# Nanobody substitutions against spore protease YyaC

The target is spore protease YyaC from Bacillota.

Target sequence: MPAFKINHAIPDASDQIRNQIINLLSETVSNRPLLVVCIGTDRSTGDSLGPLAGSRLQTLLPDGDCPVYGTLENPVHAVNLADTLQSIQQLYHNPCIIAIDACLGQLNSVGMISVASGPLRPGAGVNKNLPEIGDLHITGIVNVGGFMEYFVLQNTRLSLVMKMAECIAQTLAETLPVFLPAANRKDTRYKPVRFETNYLR

Starting nanobody, numbered sequentially rather than by an antibody scheme: EVQLVESGGGLVQPGGSLRLSCAASDYTISDYLVGWYRQAPGKGREFVAAINWDSTTNYADSVKGRFTISRDNSKNTVYLQMNSLRAEDTAVYYCAALDVTENVKLYWGQGTQVTVSS

Folding the sequences together gives this model.
Amino acid sequence: MPAFKINHAIPDASDQIRNQIINLLSETVSNRPLLVVCIGTDRSTGDSLGPLAGSRLQTLLPDGDCPVYGTLENPVHAVNLADTLQSIQQLYHNPCIIAIDACLGQLNSVGMISVASGPLRPGAGVNKNLPEIGDLHITGIVNVGGFMEYFVLQNTRLSLVMKMAECIAQTLAETLPVFLPAANRKDTRYKPVRFETNYLR
Amino acid sequence: EVQLVESGGGLVQPGGSLRLSCAASDYTISDYLVGWYRQAPGKGREFVAAINWDSTTNYADSVKGRFTISRDNSKNTVYLQMNSLRAEDTAVYYCAALDVTENVKLYWGQGTQVTVSS
């Protein structure tokens, strides 16, 4: 149920997406471990939004600051989603998950990025038992839905998907540090004489 | 602008056959994702069959084994061969084409009525 949609190509898209993410995470994160799960594969251009965003985000964030699952090299998809969620639950207590996926929508919504609270239910209709994922989700509308969906993802322009993935990744890289507590951010440029305790950026 | 014109609809008895045609106004239909939808009175449009540029095909479960989609690029036409027709196949059948060469564009034909009745 998206409450917010914006075209990735407008000049202030990143700022508006950032503000929406801040609003939603401020209500949700509450000192929980924060991580990102990007869903999709590179087997079709339309399904590659998640792994493209995940790969880019991983290069933009320092190691260990915010775990990113789902990249081009190590994708998260229908076959391994349940196992991936199990591994996350074993490693993190009560994690706050931002889920990222491509979706199909109305023709006039193609190119829009949606940000909403609550989980998404990833995947096409081929696996009806996929778990819900995320405390909030970001979706990119990469092509028209309700129209020959079996083929439409491979008929999706990579140039659009890459622009949307870059927008999402850059925005997250600029936004997530606001919510990473000092204990979760291993930023050695910050050389305090003693350990930090609860403070906000 | 592409125009799609359907033909071949009509009245047919259960168990009968019809062949629908979708002719495009320009010669680029071979590059599009093309397919058929149908709409019974008071219902939404329902996917029937699609053919991709590489001639791979996909069908709704309700028509698999009875309907065949094909393409003749020399005539700029896509066909739907409908065999073993049933009353529930009664609908207006629409041809649709998706053009993604620059901006996504979706084209619909005017529809052709198929009526399966004794």

All structures and binding effects described here are computed predictions, not measurements.

## Leu35 and Pro57

With leucine in place of Gly35 (CDR1) and proline in place of Thr57 (CDR2), predicted binding is greatly reduced. The original residues only graze target Met148 and Phe151, respectively, and the variant cannot be placed reliably. Crowding at 35 or a strained backbone at 57 could be responsible.

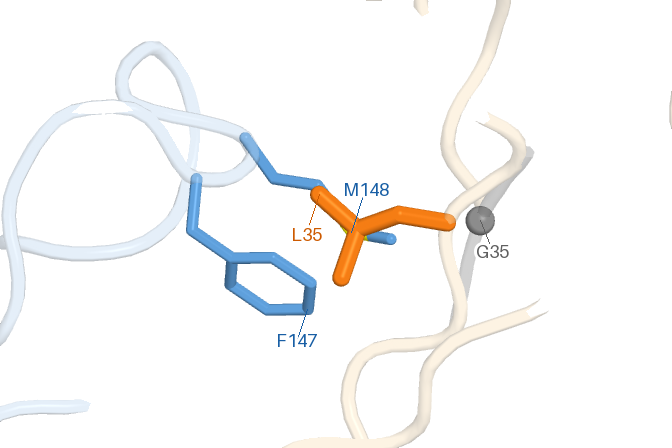
Leucine in place of Gly35, overlaid on the earlier pose near target Phe147 and Met148, with the old residue gray, the new orange and the target blue. Dashes in these pictures mark polar contacts in a single prediction; the text counts only contacts that most of the models share.

## Gln100

Glutamine in place of Val100 (CDR3) improves predicted binding and gives a new running best. Valine only packs against target Asn155, whereas glutamine also hydrogen-bonds to it. An amide probably suits this polar patch, even though binder Glu102 loses its backbone hydrogen bond to target Arg157.

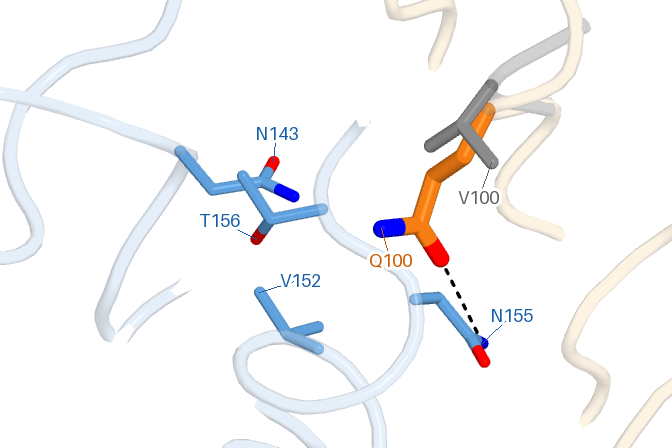
Glutamine in place of Val100, with target Asn143, Val152, Asn155 and Thr156.

## Ser52 and Met106

Serine in place of Asn52 (CDR2) with methionine in place of Leu106 (CDR3) is predicted to be harmful. Both positions keep their packing, on target Phe151 and Phe147 respectively, but the shorter serine drops a hydrogen bond to target Asn155. That loss may matter, although binder Gln100 also rearranges its hydrogen bonds.

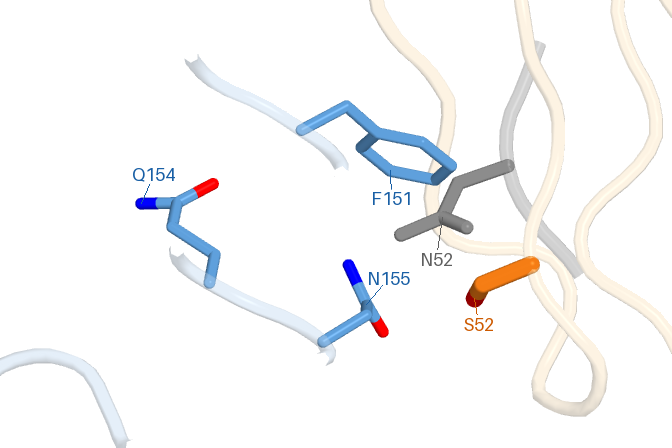
Serine in place of Asn52, with target Phe151, Gln154 and Asn155.

## Gly54 and Ile106

Glycine in place of Asp54 (CDR2) and isoleucine in place of Leu106 are together predicted to be helpful, and both carry forward. Position 54 has no lasting target contact either way. Isoleucine extends the packing at 106 from target Phe147 to Leu107 and Val144, while binder Gln100 gains a hydrogen bond to target Asn143. Isoleucine's shape may fit this hydrophobic patch better, but its effect is not isolated.

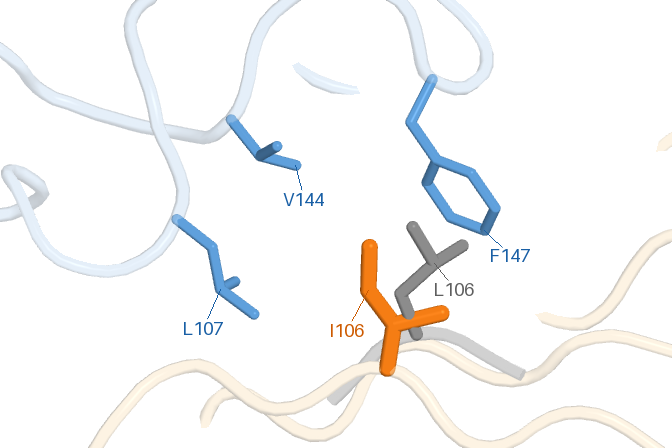
Isoleucine in place of Leu106, with target Leu107, Val144 and Phe147.

## Ser101 and Gln105

Predicted binding is essentially unchanged by serine in place of Thr101 and glutamine in place of Lys105, both in CDR3. Position 101 gives up a backbone hydrogen bond to target Arg157, and 105 still only brushes target Leu107. Neither substitution is kept.

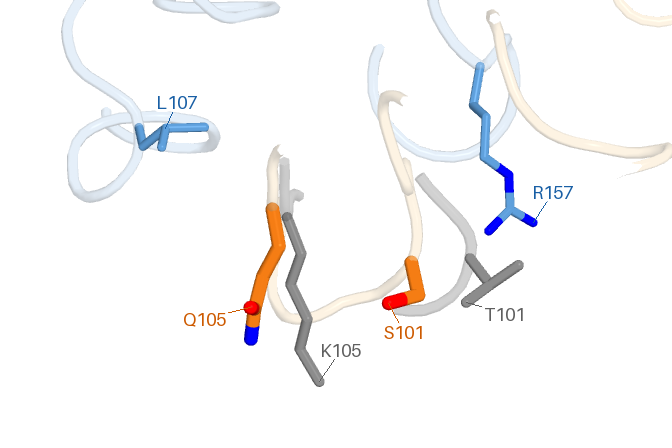
Serine in place of Thr101 and glutamine in place of Lys105, with target Leu107 and Arg157.

## Leu29 and His58

Leucine in place of Ile29 (CDR1) with histidine in place of Asn58 (CDR2) is predicted to be harmless. Position 29 makes no steady target contact. Histidine retains the packing on target Phe151 and adds packing and a hydrogen bond with Glu149, yet the pair brings no net gain and is not kept.

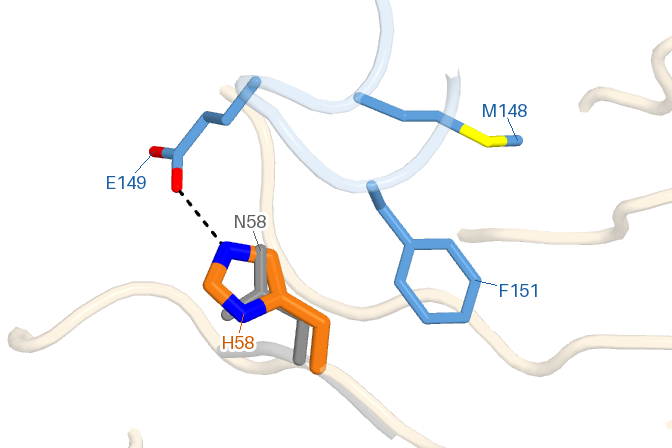
Histidine in place of Asn58, with target Met148, Glu149 and Phe151.

## Thr51

Threonine in place of Ile51 (CDR2) leaves predicted binding about the same, so the running best stands. Both residues hardly reach target Phe151, which may explain why a smaller, more polar side chain is tolerated.

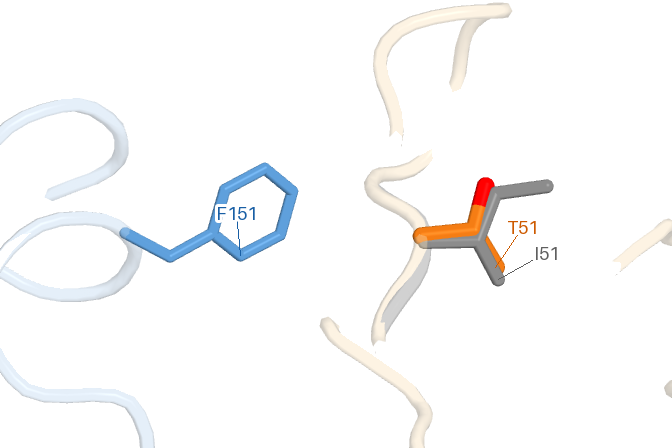
Threonine in place of Ile51, with target Phe151.

## Ile33 and Phe98

Isoleucine in place of Leu33 (CDR1) with phenylalanine in place of Leu98 (CDR3) sharply reduces predicted binding. Leu33 rests on target Val152 and Asn155, and Leu98 on target Phe147 and Val152. No dependable pose emerges for the variant; the new branching or the bulky ring may disrupt this shared surface.

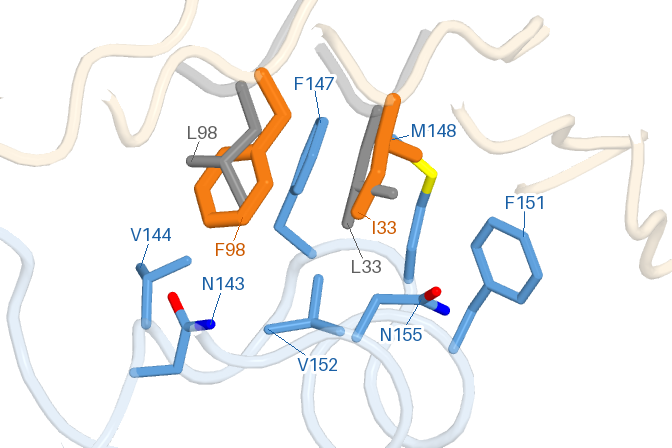
Phenylalanine in place of Leu98 and isoleucine in place of Leu33, with target Asn143, Val144, Phe147, Met148, Phe151, Val152 and Asn155.

## Trp35 and Ile50

Tryptophan in place of Gly35 with isoleucine in place of Ala50 (CDR2) is predicted to be very harmful. Tryptophan reaches target Phe147, but binder Tyr37 and Ala96 lose their packing on it. Tyr37 also loses its hydrogen bond to the backbone of target Met148, and position 50 keeps target Phe151 while losing Met148. The added bulk seems to displace existing contacts.

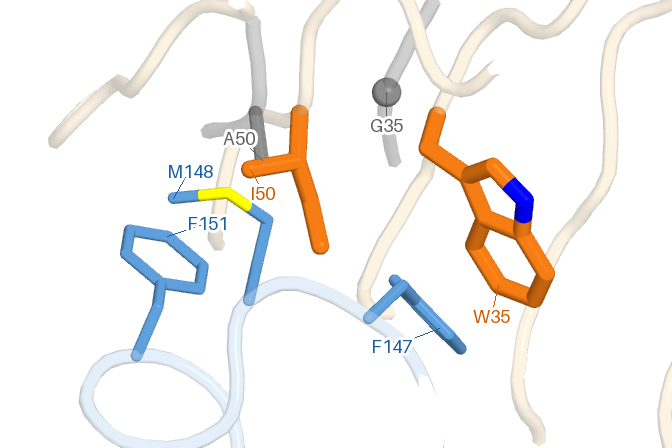
Isoleucine in place of Ala50 and tryptophan in place of Gly35, with target Phe147, Met148 and Phe151.

## Val100 and Leu106

With valine in place of Gln100 and leucine in place of Ile106, predicted binding is heavily reduced and the pose becomes uncertain. This double reversion removes a glutamine that hydrogen-bonds to target Asn143, Asn155 and Arg157, and an isoleucine packed against target Leu107, Val144 and Phe147. The result supports their joint value.

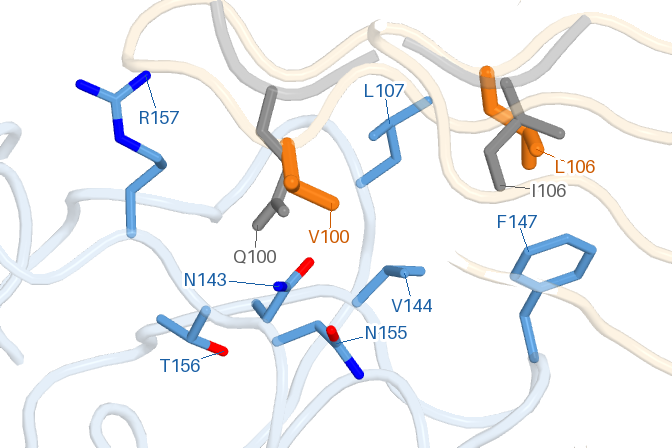
Valine in place of Gln100 and leucine in place of Ile106, with target Leu107, Asn143, Val144, Phe147, Asn155, Thr156 and Arg157.

## Ser53 and Leu96

A large reduction in predicted binding follows serine in place of Trp53 (CDR2) and leucine in place of Ala96 (CDR3). Serine loses tryptophan's packing on target Asn155. Leucine still touches target Phe147, but binder Leu98 comes away from Phe147 and target Val152. The missing ring, crowding at 96 or both may be responsible.

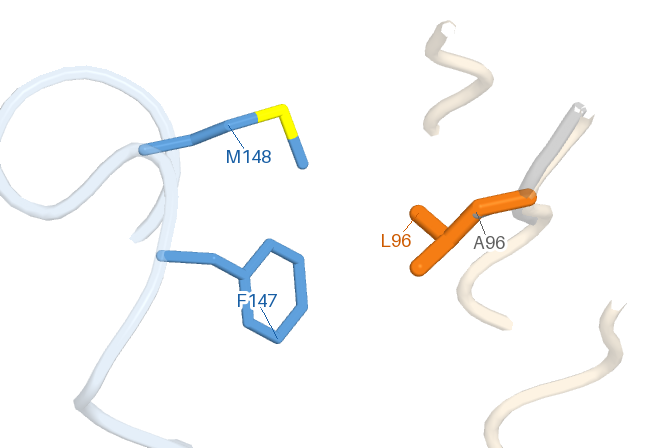
Leucine in place of Ala96, with target Phe147 and Met148.

## Ala33 and Arg51

Alanine in place of Leu33 with arginine in place of Ile51 is predicted to be severely harmful, and no convincing pose results. Alanine is probably too short to replace leucine against target Val152 and Asn155. Position 51 has little target contact to lose, but a long, charged residue could disturb the nanobody's own packing.

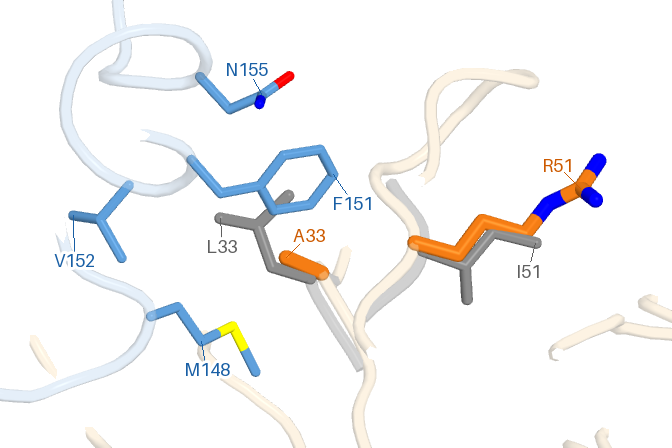
Alanine in place of Leu33 and arginine in place of Ile51, overlaid on the earlier pose, with target Met148, Phe151, Val152 and Asn155.

## His58 and Pro103

Histidine in place of Asn58 with proline in place of Asn103 (CDR3) improves predicted binding and becomes the running best. Histidine again hydrogen-bonds to target Glu149 while packing on Phe151. Like asparagine, proline has no steady target contact, but neighboring Glu102 gains a hydrogen bond to target His8, while binder Leu98 packs less. Since His58 brings no gain alongside Leu29, proline may contribute by stiffening the loop, though it is never tested alone.

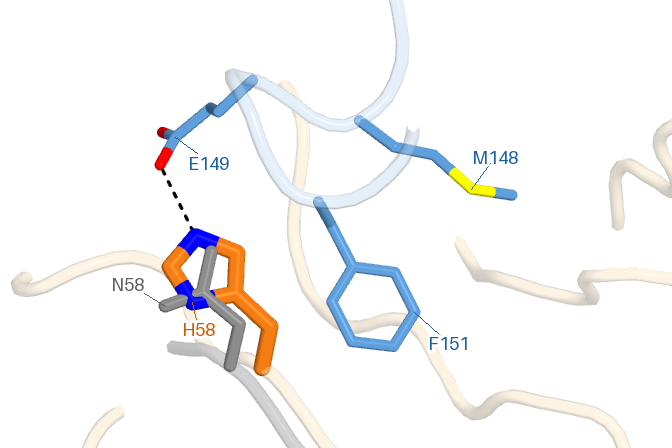
Histidine in place of Asn58, with target Met148, Glu149 and Phe151.

## Ile33 and Leu106

Predicted binding is reduced by isoleucine in place of Leu33 and leucine in place of Ile106. Position 33 trades target Val152 for Phe151, while 106 keeps target Leu107 and Phe147. Binder His58 and Glu102 lose their hydrogen bonds to target Glu149 and His8. A new salt bridge from Glu102 to target Lys163 apparently does not compensate.

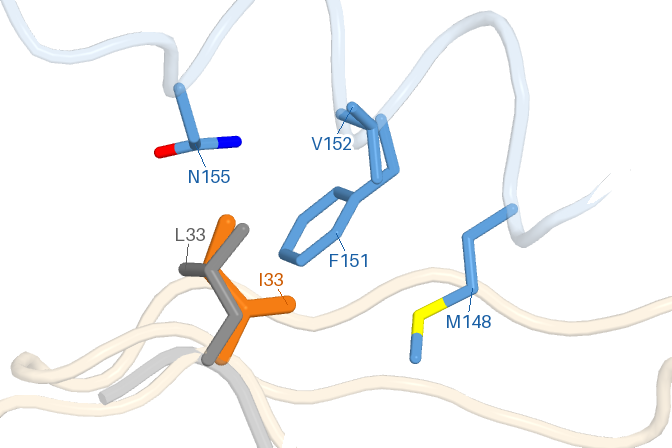
Isoleucine in place of Leu33, with target Met148, Phe151, Val152 and Asn155.

## Met33 and Arg105

Methionine in place of Leu33 with arginine in place of Lys105 is predicted to be harmful. Methionine keeps leucine's contacts with target Met148, Val152 and Asn155 and adds Phe151, while 105 still only skims target Leu107. These contacts do not explain the decline, though binder Glu102 again exchanges target His8 for Lys163.

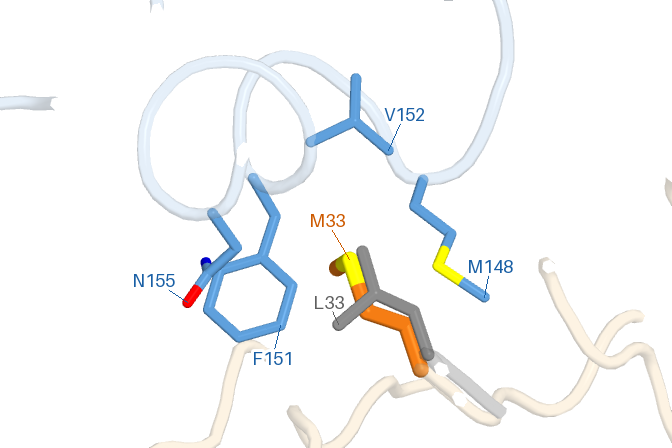
Methionine in place of Leu33, with target Met148, Phe151, Val152 and Asn155.

## Tyr57 and Ser98

Tyrosine in place of Thr57 with serine in place of Leu98 greatly reduces predicted binding. Position 57 remains marginal to target Phe151. Serine touches target Phe147, where leucine lies loosely among Asn143, Val144, Phe147 and Val152. Binder Leu33, Phe47 and Thr56 each lose a packing contact, suggesting a wider shift, perhaps from putting a small polar residue in a mostly hydrophobic space.

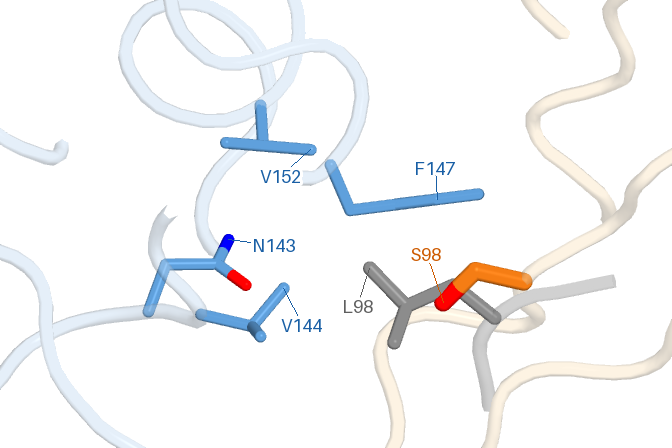
Serine in place of Leu98, with target Asn143, Val144, Phe147 and Val152.

## The final design and what the predictions favor

The best design overall carries Gly54, His58, Gln100, Pro103 and Ile106. Its predicted binding is greatly improved over the start, and its interface is modelled with confidence.

Final sequence: EVQLVESGGGLVQPGGSLRLSCAASDYTISDYLVGWYRQAPGKGREFVAAINWGSTTHYADSVKGRFTISRDNSKNTVYLQMNSLRAEDTAVYYCAALDQTEPVKIYWGQGTQVTVSS

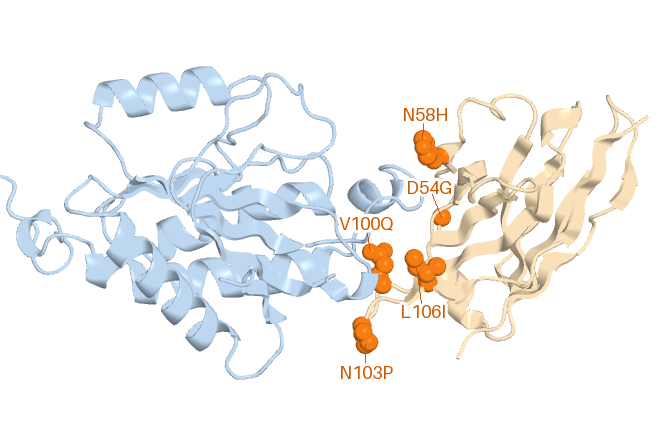
The final complex, with the target pale blue, the binder pale orange and side chains that differ from the start as orange spheres.

The predictions favor hydrophobic packing around target Phe147, Met148 and Phe151. Binder Tyr37, Ala96, Ile106 and Trp108 surround Phe147, while Leu33, Phe47 and Ala50 meet Met148, and Ala50, Asn52, Thr56 and His58 meet Phe151. Binder Val104 and Ile106 extend this cover to target Leu107.

At the polar edges, they favor hydrogen-bonding partners: binder Gln100 for target Asn143 and the backbone of Asn155 and Arg157, Asn52 for target Asn155, His58 for target Glu149, and Glu102 for target His8. Binder Tyr37 also bonds to the target's Met148 backbone.

The cautions come from paired substitutions, so individual blame is uncertain. The predictions argue against enlarging binder Gly35, Ala50 or Ala96, shrinking Asn52 or Trp53, and replacing Leu33, Thr57 or Leu98. Extra contacts alone do not ensure better predicted binding.